The starting design was an antibody Fv directed at a Pseudomonas phage tail protein.

Target sequence: METFNGKPLPSELRRLARKSIGDCASVMVLAAEALENGTAPEFKGRPLVGALQSLSTRNMGDAKAAMQVAAGSLSGELKVPSAKAQ

Starting Fv: VH: QVQLVQSGAEVKKPGASVKVSCRASGYASTKLPVSWVRQAPGQGLEWMGWILPVAAFADYSQKLQGRVTMTTDTSTNTVYMELRTLQSDDTAVYYCARRYDNPDSYDSGDGFGVWGQGTTVTVSS VL: DVVMTQSPLSLPVTLGQPASISCRSSQSLEKAEGVNPLNWFQQGPGQSPRRLIYKASNRSSGVPDRFSGSGSGTDFTLKISRVEAEDVGVYYCMQDIQAPVTFGGGTKVEIK

Modelled complex:
């Protein structure tokens, strides 16, 4: 389980989402759910990982860092395992 | 185009609760927050909190924490705001509001492009 | 919390003349990439607020080009180049860089 600030990443994403607004809040909540449920929804018709990466560049501090960690974790969880045999 | 349609006016006694509904007609993404904003007579706008319908995830202003609950029924594109333990200074017009959904870009800071018509809640003995 | 301060509180205007409303935030609203999530609304008597400007300077669809917004950081301005009768009402600025979302106290625009 990925952590952030010494706590589970999903709970930290939700804490940070409460301080946020707009798409940033939405993608952090969706990322928390995806990390818990193992499947990521699309956001505005695009992969959630891409939305997290793009929105992280528009933010600073813990929100930026948490979105970047979430994007990395979801990429590892969502990628097809056959890449391991390449 | 999305329109937000709210439930009708309410008259309540102190100590009661009120539950106001806000239904989206037309296209409305459940992956975008809906906020509630109130306005007491002759006063400015006060943000109460927001709900993300797809996750039923809500957060509230510190002033109202403990007295307000926001819920959703995504099958009907409706969000609800319930305010408990009403006092006379809760008399206000209550609005739901959300940003315009732009499916082609990620955005923050283009708030409340869409507003409900308002719901008058009067708290009197 | 981000405190939003508007001035003036009351703005009597003459039809056809320019008007200007100031909004100041207690902290910078500028995000990375230079975005300022500062919005302007107009509320006519008995009406819901209507958004005029978003991201400090972008005019909402259907808003006449006599309305313009400017500013960044902590200081923002809404201008009406030529006031018309339909422009009466109360104008609010709002930041949505962070929760809680906060509004300015309002500026009442009246035709004198």
């Amino acid at each position: 389980m990925e952590t952030f600030n010494g706590k589970p990443l999903p709970s930290e994403l939700r804490r940070l989402a409460r301080k946020s607004i707009g798409d940033c809040a939405s993608v952090m909540v969706l990322a928390a759910e995806a990390l818990e449920n193992g499947t990521a929804p699309e956001f505005k018709g695009r992969p959630l990982v891409g939305a997290l990466q793009s929105l992280s560049t528009r933010n600073m501090g813990d929100a930026k860092a948490a979105m970047q960690v979430a994007a990395g974790s979801l990429s590892g969880e969502l990628k097809v395992p056959s890449a391991k045999a390449q | 185009q999305v329109q937000l349609v709210q439930s009708g006016a309410e008259v309540k006694k102190p100590g009661a609760s009120v539950k106001v509904s806000c239904r989206a007609s037309g296209y409305a993404s459940t992956k975008l927050p809906v906020s509630w904003v109130r306005q007491a007579p002759g006063q400015g706008l006060e943000w109460m909190g927001w709900i993300l319908p797809v996750a039923a995830f809500a957060d509230y202003s510190q002033k109202l924490q403990g007295r307000v609950t926001m819920t959703t029924d995504t099958s009907t594109n409706t969000v609800y705001m319930e305010l408990r333990t009403l006092q006379s200074d809760d008399t206000a017009v209550y609005y739901c509001a959300r940003r315009y959904d732009n499916p082609d870009s990620y955005d923050s800071g283009d708030g409340f492009g869409v507003w409900g018509q308002g719901t008058t809640v009067t708290v009197s003995s | 919390d981000v405190v939003m301060t508007q001035s003036p509180l009351s703005l009597p205007v003459t039809l056809g003349q320019p008007a200007s409303i100031s909004c100041r935030s207690s902290q910078s609203l500028e995000k990375a990439e230079g975005v300022n999530p500062l919005n302007w609304f107009q509320q006519g008597p008995g009406q819901s607020p209507r958004r005029l400007i978003y991201k400090a300077s972008n005019r909402s669809s259907g808003v006449p080009d006599r309305f313009s917004g400017s500013g960044s950081g902590t200081d923002f301005t809404l201008k009406i180049s030529r006031v018309e009768a339909e422009d009466v009402g109360v104008y609010y600025c709002m930041q949505d860089i962070q929760a809680p979302v906060t509004f300015g106290g309002g500026t009442k625009v009246e035709i004198k």

Residues are numbered sequentially along each chain, not by an antibody scheme. The structures here are predictions, and every verdict on binding was computed from them rather than measured.

The Fv sat across several target helices and their connecting loops. Heavy-chain CDR-H2 laid W50, L52 and F57 against the target surface running from R14 to V29. CDR-H3 reached past target D23 and K44 and set Y106 among F43, R46, A51, S54 and L55. In the light chain, CDR-L1 met target T57 to N59, and CDR-L3 covered target K19 and I21.

## Mutant 1

The first mutant carried heavy-chain L52R/A55S/D107Y. L52 had packed against target S26 and V29, A55 had grazed V29 and E33, and D107 had a backbone hydrogen bond to target D23. The change was predicted to hurt badly, and the starting design remained the incumbent. No reliable pose emerged. An arginine against V29 or a bulky ring at 107 could each have been responsible.

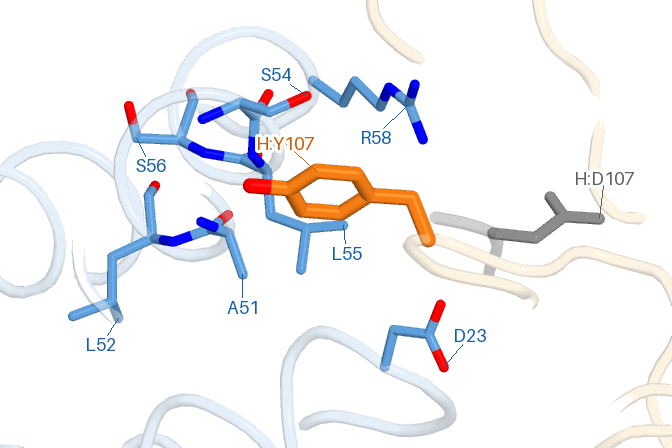
Heavy-chain D107Y overlaid on the earlier pose near target D23 and R58, with the old side chain gray, the new one orange and target residues blue. Each close-up shows one of several predicted models, with close polar atoms joined by dashes; the discussion ignores those that don't recur across predictions.

## Mutant 2

Next came heavy-chain D101K/Y106F. D101 had brushed target K44, while Y106 lay among target F43, K44, R46, A51, S54 and L55, with a backbone hydrogen bond to R58. Bearing these swaps, the Fv was predicted to bind less strongly. It could not be placed with confidence. The lysine may have been repelled by K44, or the tyrosine hydroxyl missed.

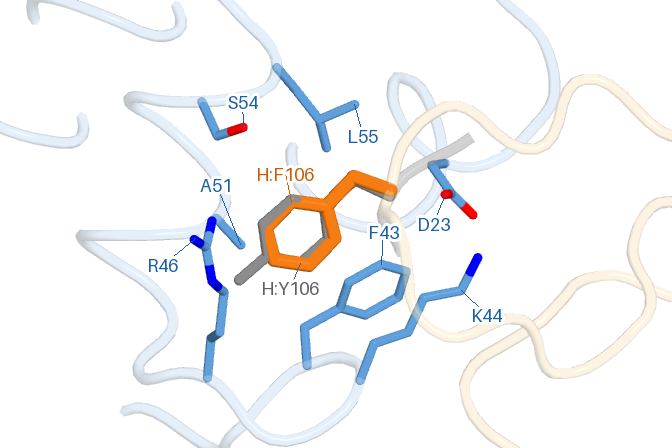
Heavy-chain Y106F with target F43, K44, R46, A51, S54 and L55.

## Mutant 3

Heavy-chain Y106F was now paired with light-chain D96L/V101L. The tyrosine had occupied its site by target F43 and L55, and both light-chain residues had rested on target I21. Computed binding decreased, and the pose was again uncertain. Sharing Y106F with the previous mutant cast suspicion on the lost hydroxyl, though the leucines might also have crowded I21.

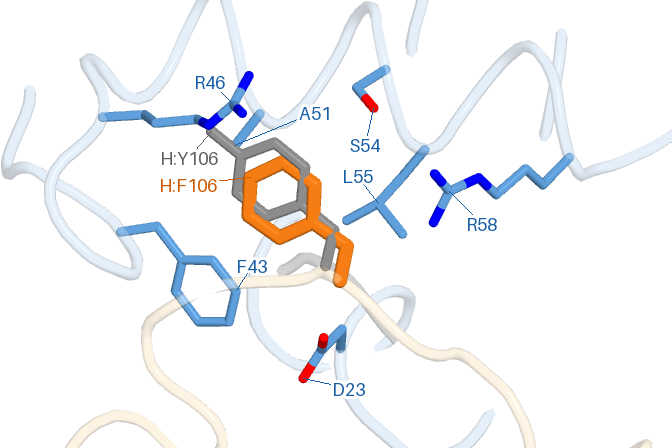
Heavy-chain Y106F with target F43, R46, L55 and R58.

## Mutant 4

This mutant combined heavy-chain W50L/A55V/N102H with light-chain D96W. W50 had packed on target A25, A55 had skimmed V29 and E33, N102 had a backbone hydrogen bond to K44, and light-chain D96 lay against I21. In the prediction, the combination impaired binding. With no dependable pose and so many side chains resized, the cause could not be assigned.

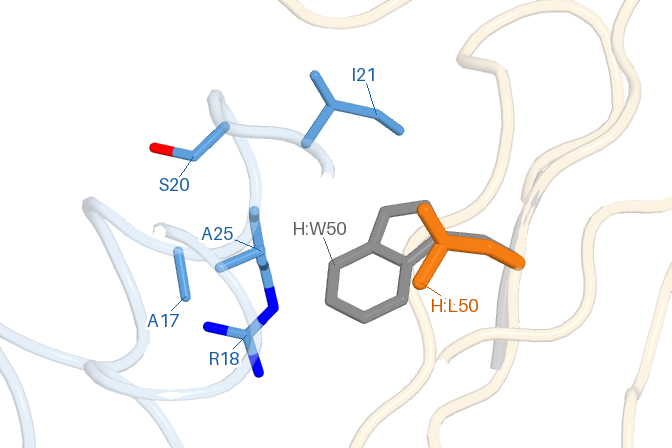
Heavy-chain W50L overlaid on the earlier pose beside target S20, I21 and A25.

## Mutant 5

Heavy-chain S105D altered a serine that had a backbone hydrogen bond to target K44. The swap left predicted affinity about the same and was not kept. The aspartate preserved that bond and formed a salt bridge with target R58, but light-chain E33 lost its own bridge to R58. One acidic partner had apparently just replaced another.

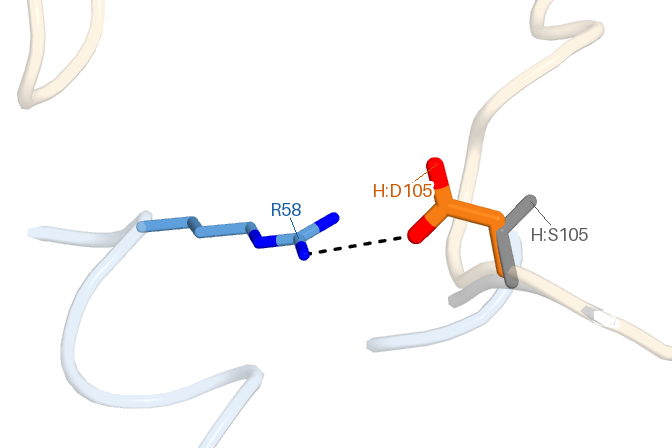
Heavy-chain S105D and target R58.

## Mutant 6

Heavy-chain P33E/D110E came with light-chain K31R. P33 had only grazed target G22 and S26, D110 had no lasting contact, and light-chain K31 had hydrogen-bonded to target N59. Following these swaps, the Fv was expected to bind more tightly, and it became the incumbent.

Heavy-chain E33 packed on target G22 and hydrogen-bonded to S26, and E110 formed a salt bridge with R58. Light-chain R31 lay against R58 despite their like charges. Heavy-chain L52 gained target L30, while heavy-chain K31 let go of S26, E42 and F43. The longer reach of the glutamates plausibly helped, but no swap was tested alone.

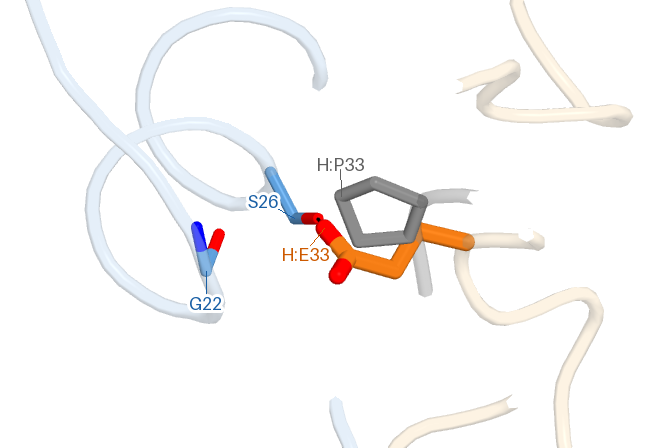
Heavy-chain P33E with target G22 and S26.

## Mutant 7

Heavy-chain F57D/Y106L replaced two aromatics. F57 had lain across target R14, R18 and V29, and Y106 in this incumbent touched R46 and S54. The change was predicted to hurt severely, leaving no credible pose. An aspartate might look suited to the arginines, but it offers little of the flat surface that can cover their stems and a valine. Losing either ring could explain the result.

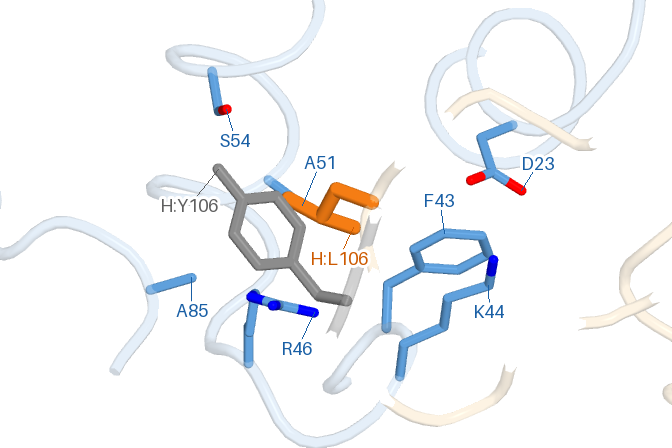
Heavy-chain Y106L with target F43, K44, R46 and S54.

## Mutant 8

Heavy-chain L52Y/D107E enlarged a leucine that packed on target S26, V29 and L30, and an aspartate that now formed a salt bridge with R58. With these swaps, the Fv was predicted to bind far less strongly. The complex was too uncertain to read. As in the first mutant, both positions had grown, so either might have had little room to spare.

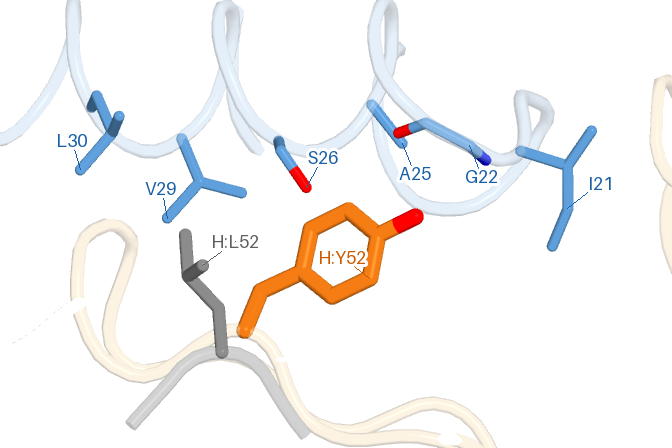
Heavy-chain L52Y overlaid on the earlier pose by target S26, V29 and L30.

## Mutant 9

Heavy-chain R99T/Y106L was joined by light-chain V101W. R99 had rested on target G22, Y106 on R46 and S54, and light-chain V101 on I21. Computed binding fell steeply, and no pose was trustworthy. Y106L was again suspect, although a tryptophan could easily have overfilled the space beside I21.

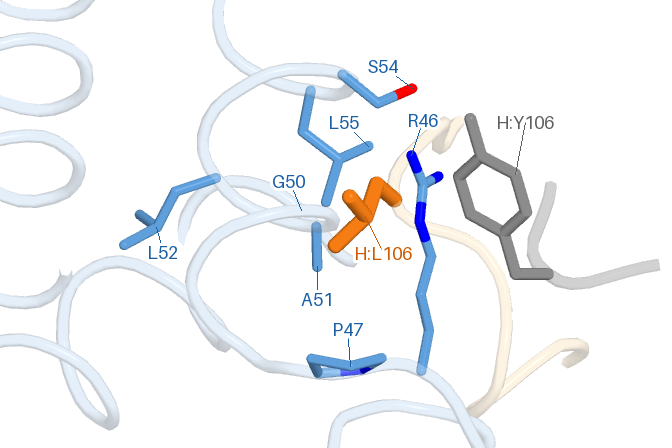
Heavy-chain Y106L overlaid on the earlier pose among target R46, A51, S54 and L55.

## Mutant 10

Heavy-chain K31T changed a lysine that no longer had a steady target contact. The swap improved predicted binding and was carried forward. The threonine packed against target L30 and P41, though heavy-chain E33 eased off G22. The gain belonged to this swap alone, probably because a compact, branched side chain suited that nonpolar patch better than a long, charged one.

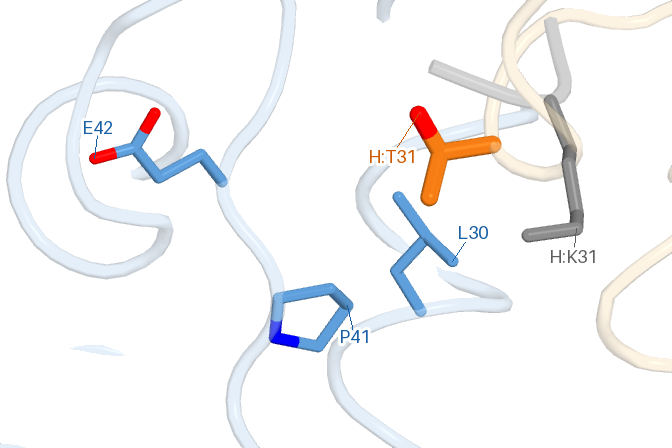
Heavy-chain K31T with target L30, P41 and E42.

## Mutant 11

In heavy-chain T31A/E33P/G109N/E110D, two swaps restored starting residues. T31 had packed on target L30 and P41, E33 had brushed G22 and S26, G109 had brushed K44, and E110 had paired with R58. Modelled affinity was greatly diminished.

A31 instead met target S26 and F43, P33 packed on G22, N109 grazed I21, and D110 had no steady partner. Heavy-chain L52 also lost target L30. Some starting contacts returned in CDR-H3, but apparently did not make up for the lost packing and salt bridge.

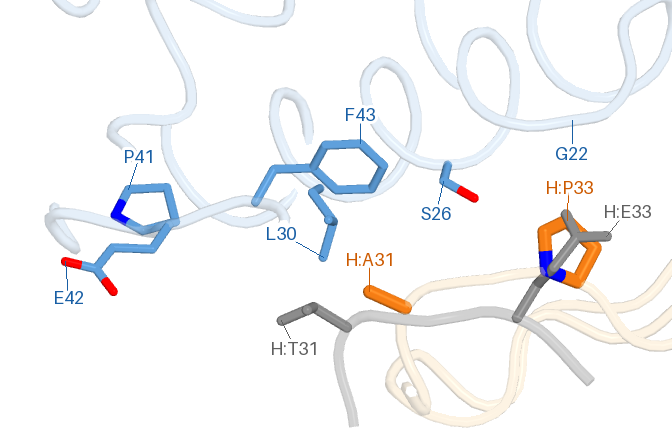
Heavy-chain T31A/E33P with target G22, S26, L30, P41 and F43.

## Mutant 12

Heavy-chain T31G/V54A/R99D/E110D shortened four side chains. T31 had lain on target L30 and P41, V54 had skimmed L30, R99 had packed on G22, and E110 had bridged to R58. Afterwards the Fv was expected to bind less tightly than the incumbent.

G31 and A54 made only glancing contact, and D110 no longer reached R58. D99 formed a salt bridge with target K44 but sat near the like-charged D23. The losses at 31 and 110 echoed the previous mutant and were the likeliest causes.

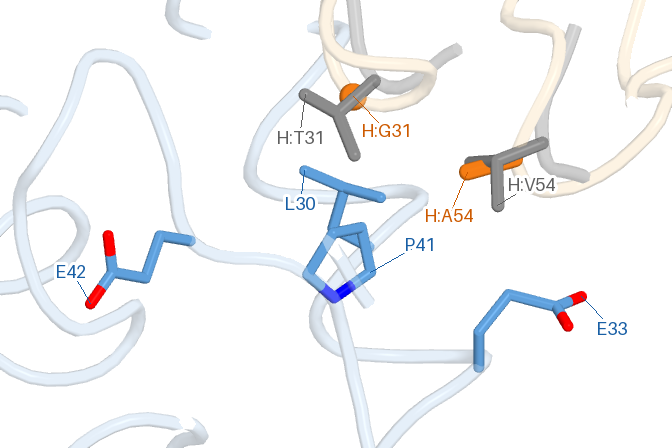
Heavy-chain T31G/V54A with target L30, E33, P41 and E42.

## Mutant 13

Heavy-chain D59V/N102E followed. D59 still packed against target R18, though without its starting salt bridge, and N102 had no persistent contact. The change was predicted to help, giving a new incumbent.

V59 kept the packing on R18, and E102 just reached target K44. Heavy-chain T31 shifted from target L30 toward F43, while heavy-chain E33 gained I21 and a hydrogen bond to the G22 backbone. Valine may have suited the arginine's aliphatic stem better than an unpaired acid, though attraction between E102 and K44 could also have contributed.

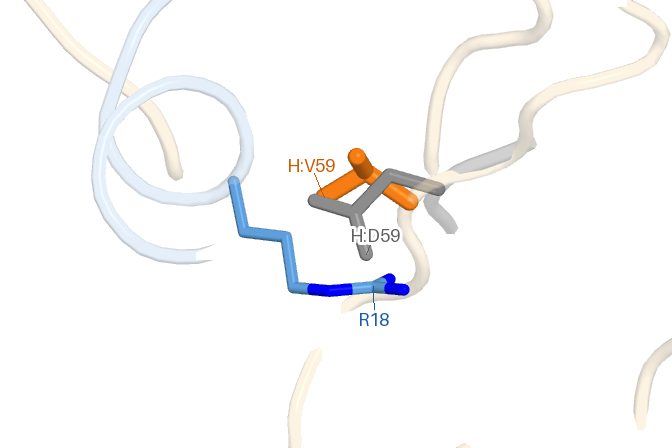
Heavy-chain D59V and target R18.

## Mutant 14

Heavy-chain W50I replaced a tryptophan that packed on target I21 and A25 and hydrogen-bonded to the S20 backbone. Bearing this single swap, the Fv was predicted to bind far more weakly, and its placement became uncertain. Hydrophobicity alone was evidently insufficient, presumably because isoleucine has neither the indole's breadth nor its NH donor.

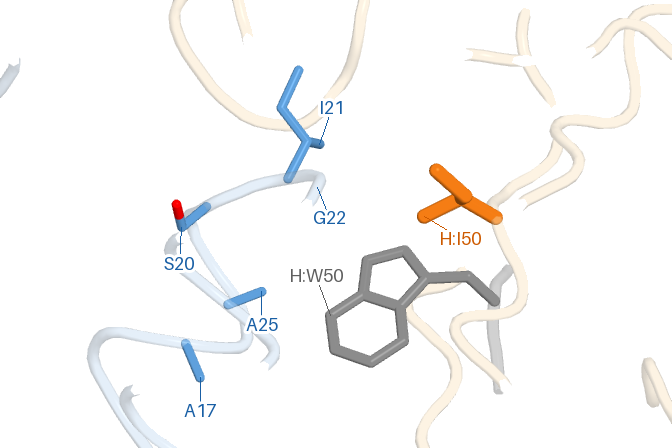
Heavy-chain W50I with target S20, I21 and A25.

## Mutant 15

This mutant carried heavy-chain T30L/R99E/Y100P/S105D. T30 and Y100 had no steady contacts, and S105 had its backbone bond to target K44. R99 packed on target G22 and paired with D23, but lay close to the positive K44. Computed binding increased, and all four swaps were kept.

E99 reversed the arrangement, pairing with K44 while lying near D23. D105 retained the backbone bond, heavy-chain L30 and P100 stayed off the target, and light-chain E33 gained a hydrogen bond to target T57. The contacts did not settle the cause: D99 had made the same bridge in a losing mutant, and S105D alone had been neutral. The proline may have helped by stiffening CDR-H3.

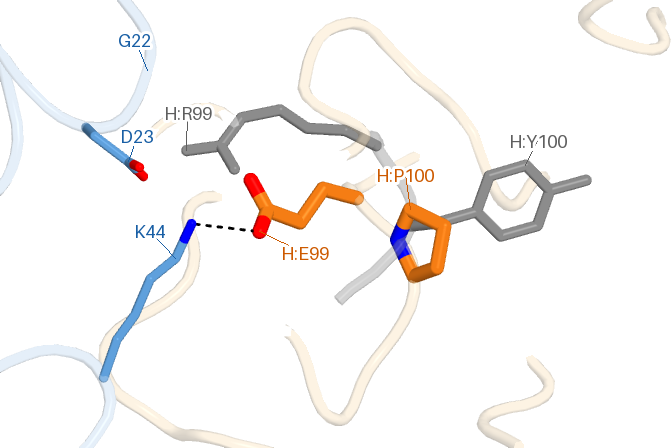
Heavy-chain R99E/Y100P with target G22, D23 and K44.

## Mutant 16

Heavy-chain W50H was paired with light-chain A32S. W50 had held target S20, I21 and A25, and light-chain A32 had packed on R58. The pair impaired predicted binding severely.

H50 merely grazed S20 and I21, and S32 only skimmed target T57 to M60. Heavy-chain E33 lost its hydrogen bond to S26, and heavy-chain F112 left I21. Given the W50I result, the smaller ring was the likelier culprit.

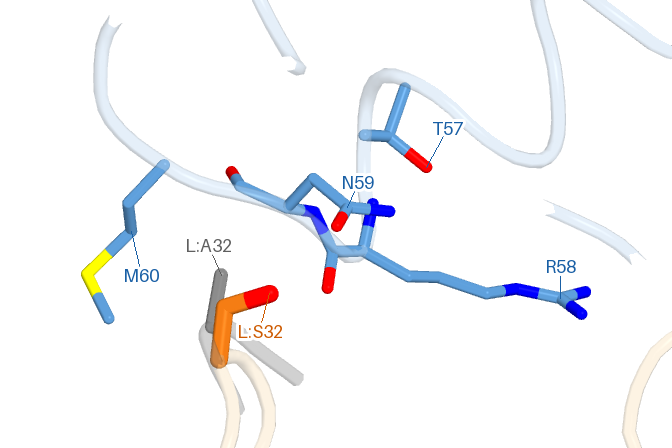
Light-chain A32S with target T57, R58, N59 and M60.

## Mutant 17

Heavy-chain E33P was combined with light-chain E33G. The heavy-chain glutamate had hydrogen-bonded to target G22 and S26, and the light-chain one had engaged T57 and R58. Modelled affinity stayed essentially intact, and the incumbent was retained.

P33 still packed on G22, while G33 had no steady contact. Heavy-chain T31 picked up target S26 and L30, and heavy-chain L32 picked up F43. That resettling of CDR-H1 may have offset the lost polar bonds.

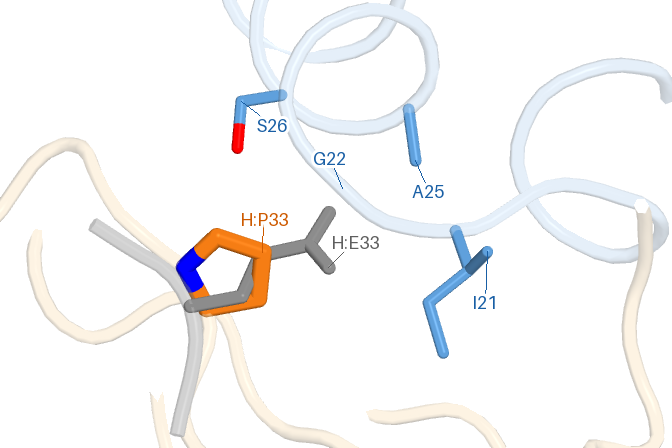
Heavy-chain E33P with target I21, G22, A25 and S26.

## Mutant 18

Heavy-chain V59L/E99V/Y106F altered the valine on target R18, the glutamate paired with K44, and the tyrosine lying among F43, K44, R46, A51, S54 and L55. Following these swaps, the Fv was expected to bind much less tightly.

L59 still packed on R18, but V99 had no salt bridge and F106 kept only K44 and R46. Heavy-chain W50 also lost its bond to target S20. The missing charge and the ring's reduced packing probably both mattered.

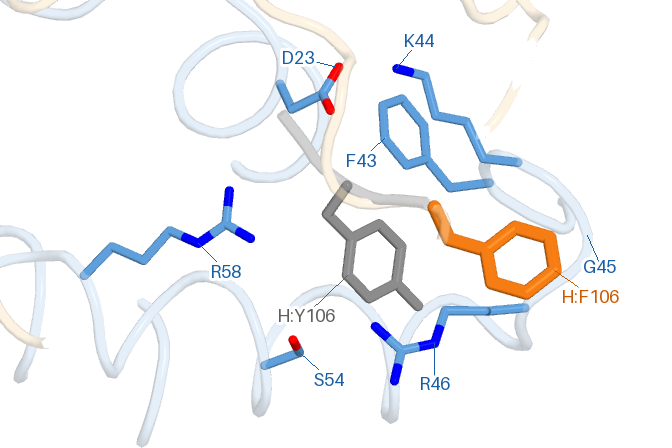
Heavy-chain Y106F with target F43, K44, R46 and S54.

## What the target wants

The best design was mutant 15, predicted to bind far better than the start and with a confidently modelled interface. It carried heavy-chain T30L/K31T/P33E/D59V/R99E/Y100P/N102E/S105D/D110E and light-chain K31R.

Final Fv: VH: QVQLVQSGAEVKKPGASVKVSCRASGYASLTLEVSWVRQAPGQGLEWMGWILPVAAFAVYSQKLQGRVTMTTDTSTNTVYMELRTLQSDDTAVYYCAREPDEPDDYDSGEGFGVWGQGTTVTVSS VL: DVVMTQSPLSLPVTLGQPASISCRSSQSLERAEGVNPLNWFQQGPGQSPRRLIYKASNRSSGVPDRFSGSGSGTDFTLKISRVEAEDVGVYYCMQDIQAPVTFGGGTKVEIK

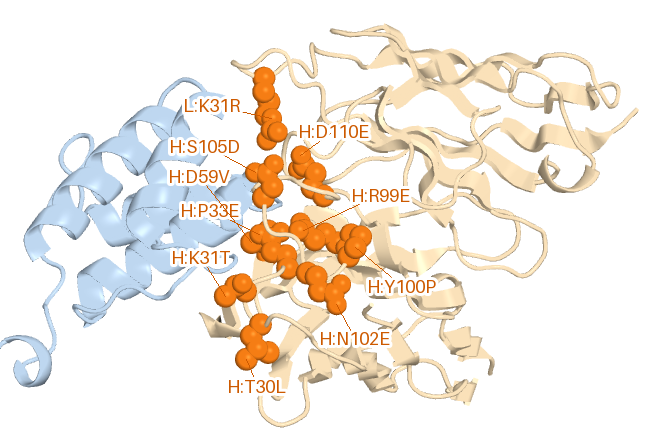
The final complex, with the target pale blue, the Fv pale orange and side chains differing from the start as orange spheres.

The predictions most clearly favored heavy-chain W50, broad enough to cover target I21 and A25 while hydrogen-bonding to S20, and a compact threonine at heavy-chain 31 near target L30, P41 and F43. They also favored keeping heavy-chain Y106 among target F43, R46 and L55. Every mutant that replaced it lost ground, although it was never changed alone. On similarly indirect evidence, heavy-chain L52 and F57 suited the surface around target V29, heavy-chain V59 suited R18, and light-chain V101 suited I21.

Around target K44 and R58, the predictions leaned toward acidic partners. Heavy-chain E99 and D107 made those bridges in the best design, and mutants that shortened heavy-chain E110 fared worse. Yet an added bridge could simply displace another, and the glutamates at position 33 of each chain could be given up together at little predicted cost. The swaps to avoid were chiefly those that shrank the aromatics, trimmed heavy-chain T31, or put bulkier side chains at heavy-chain 52 and 107 or light-chain 96 and 101.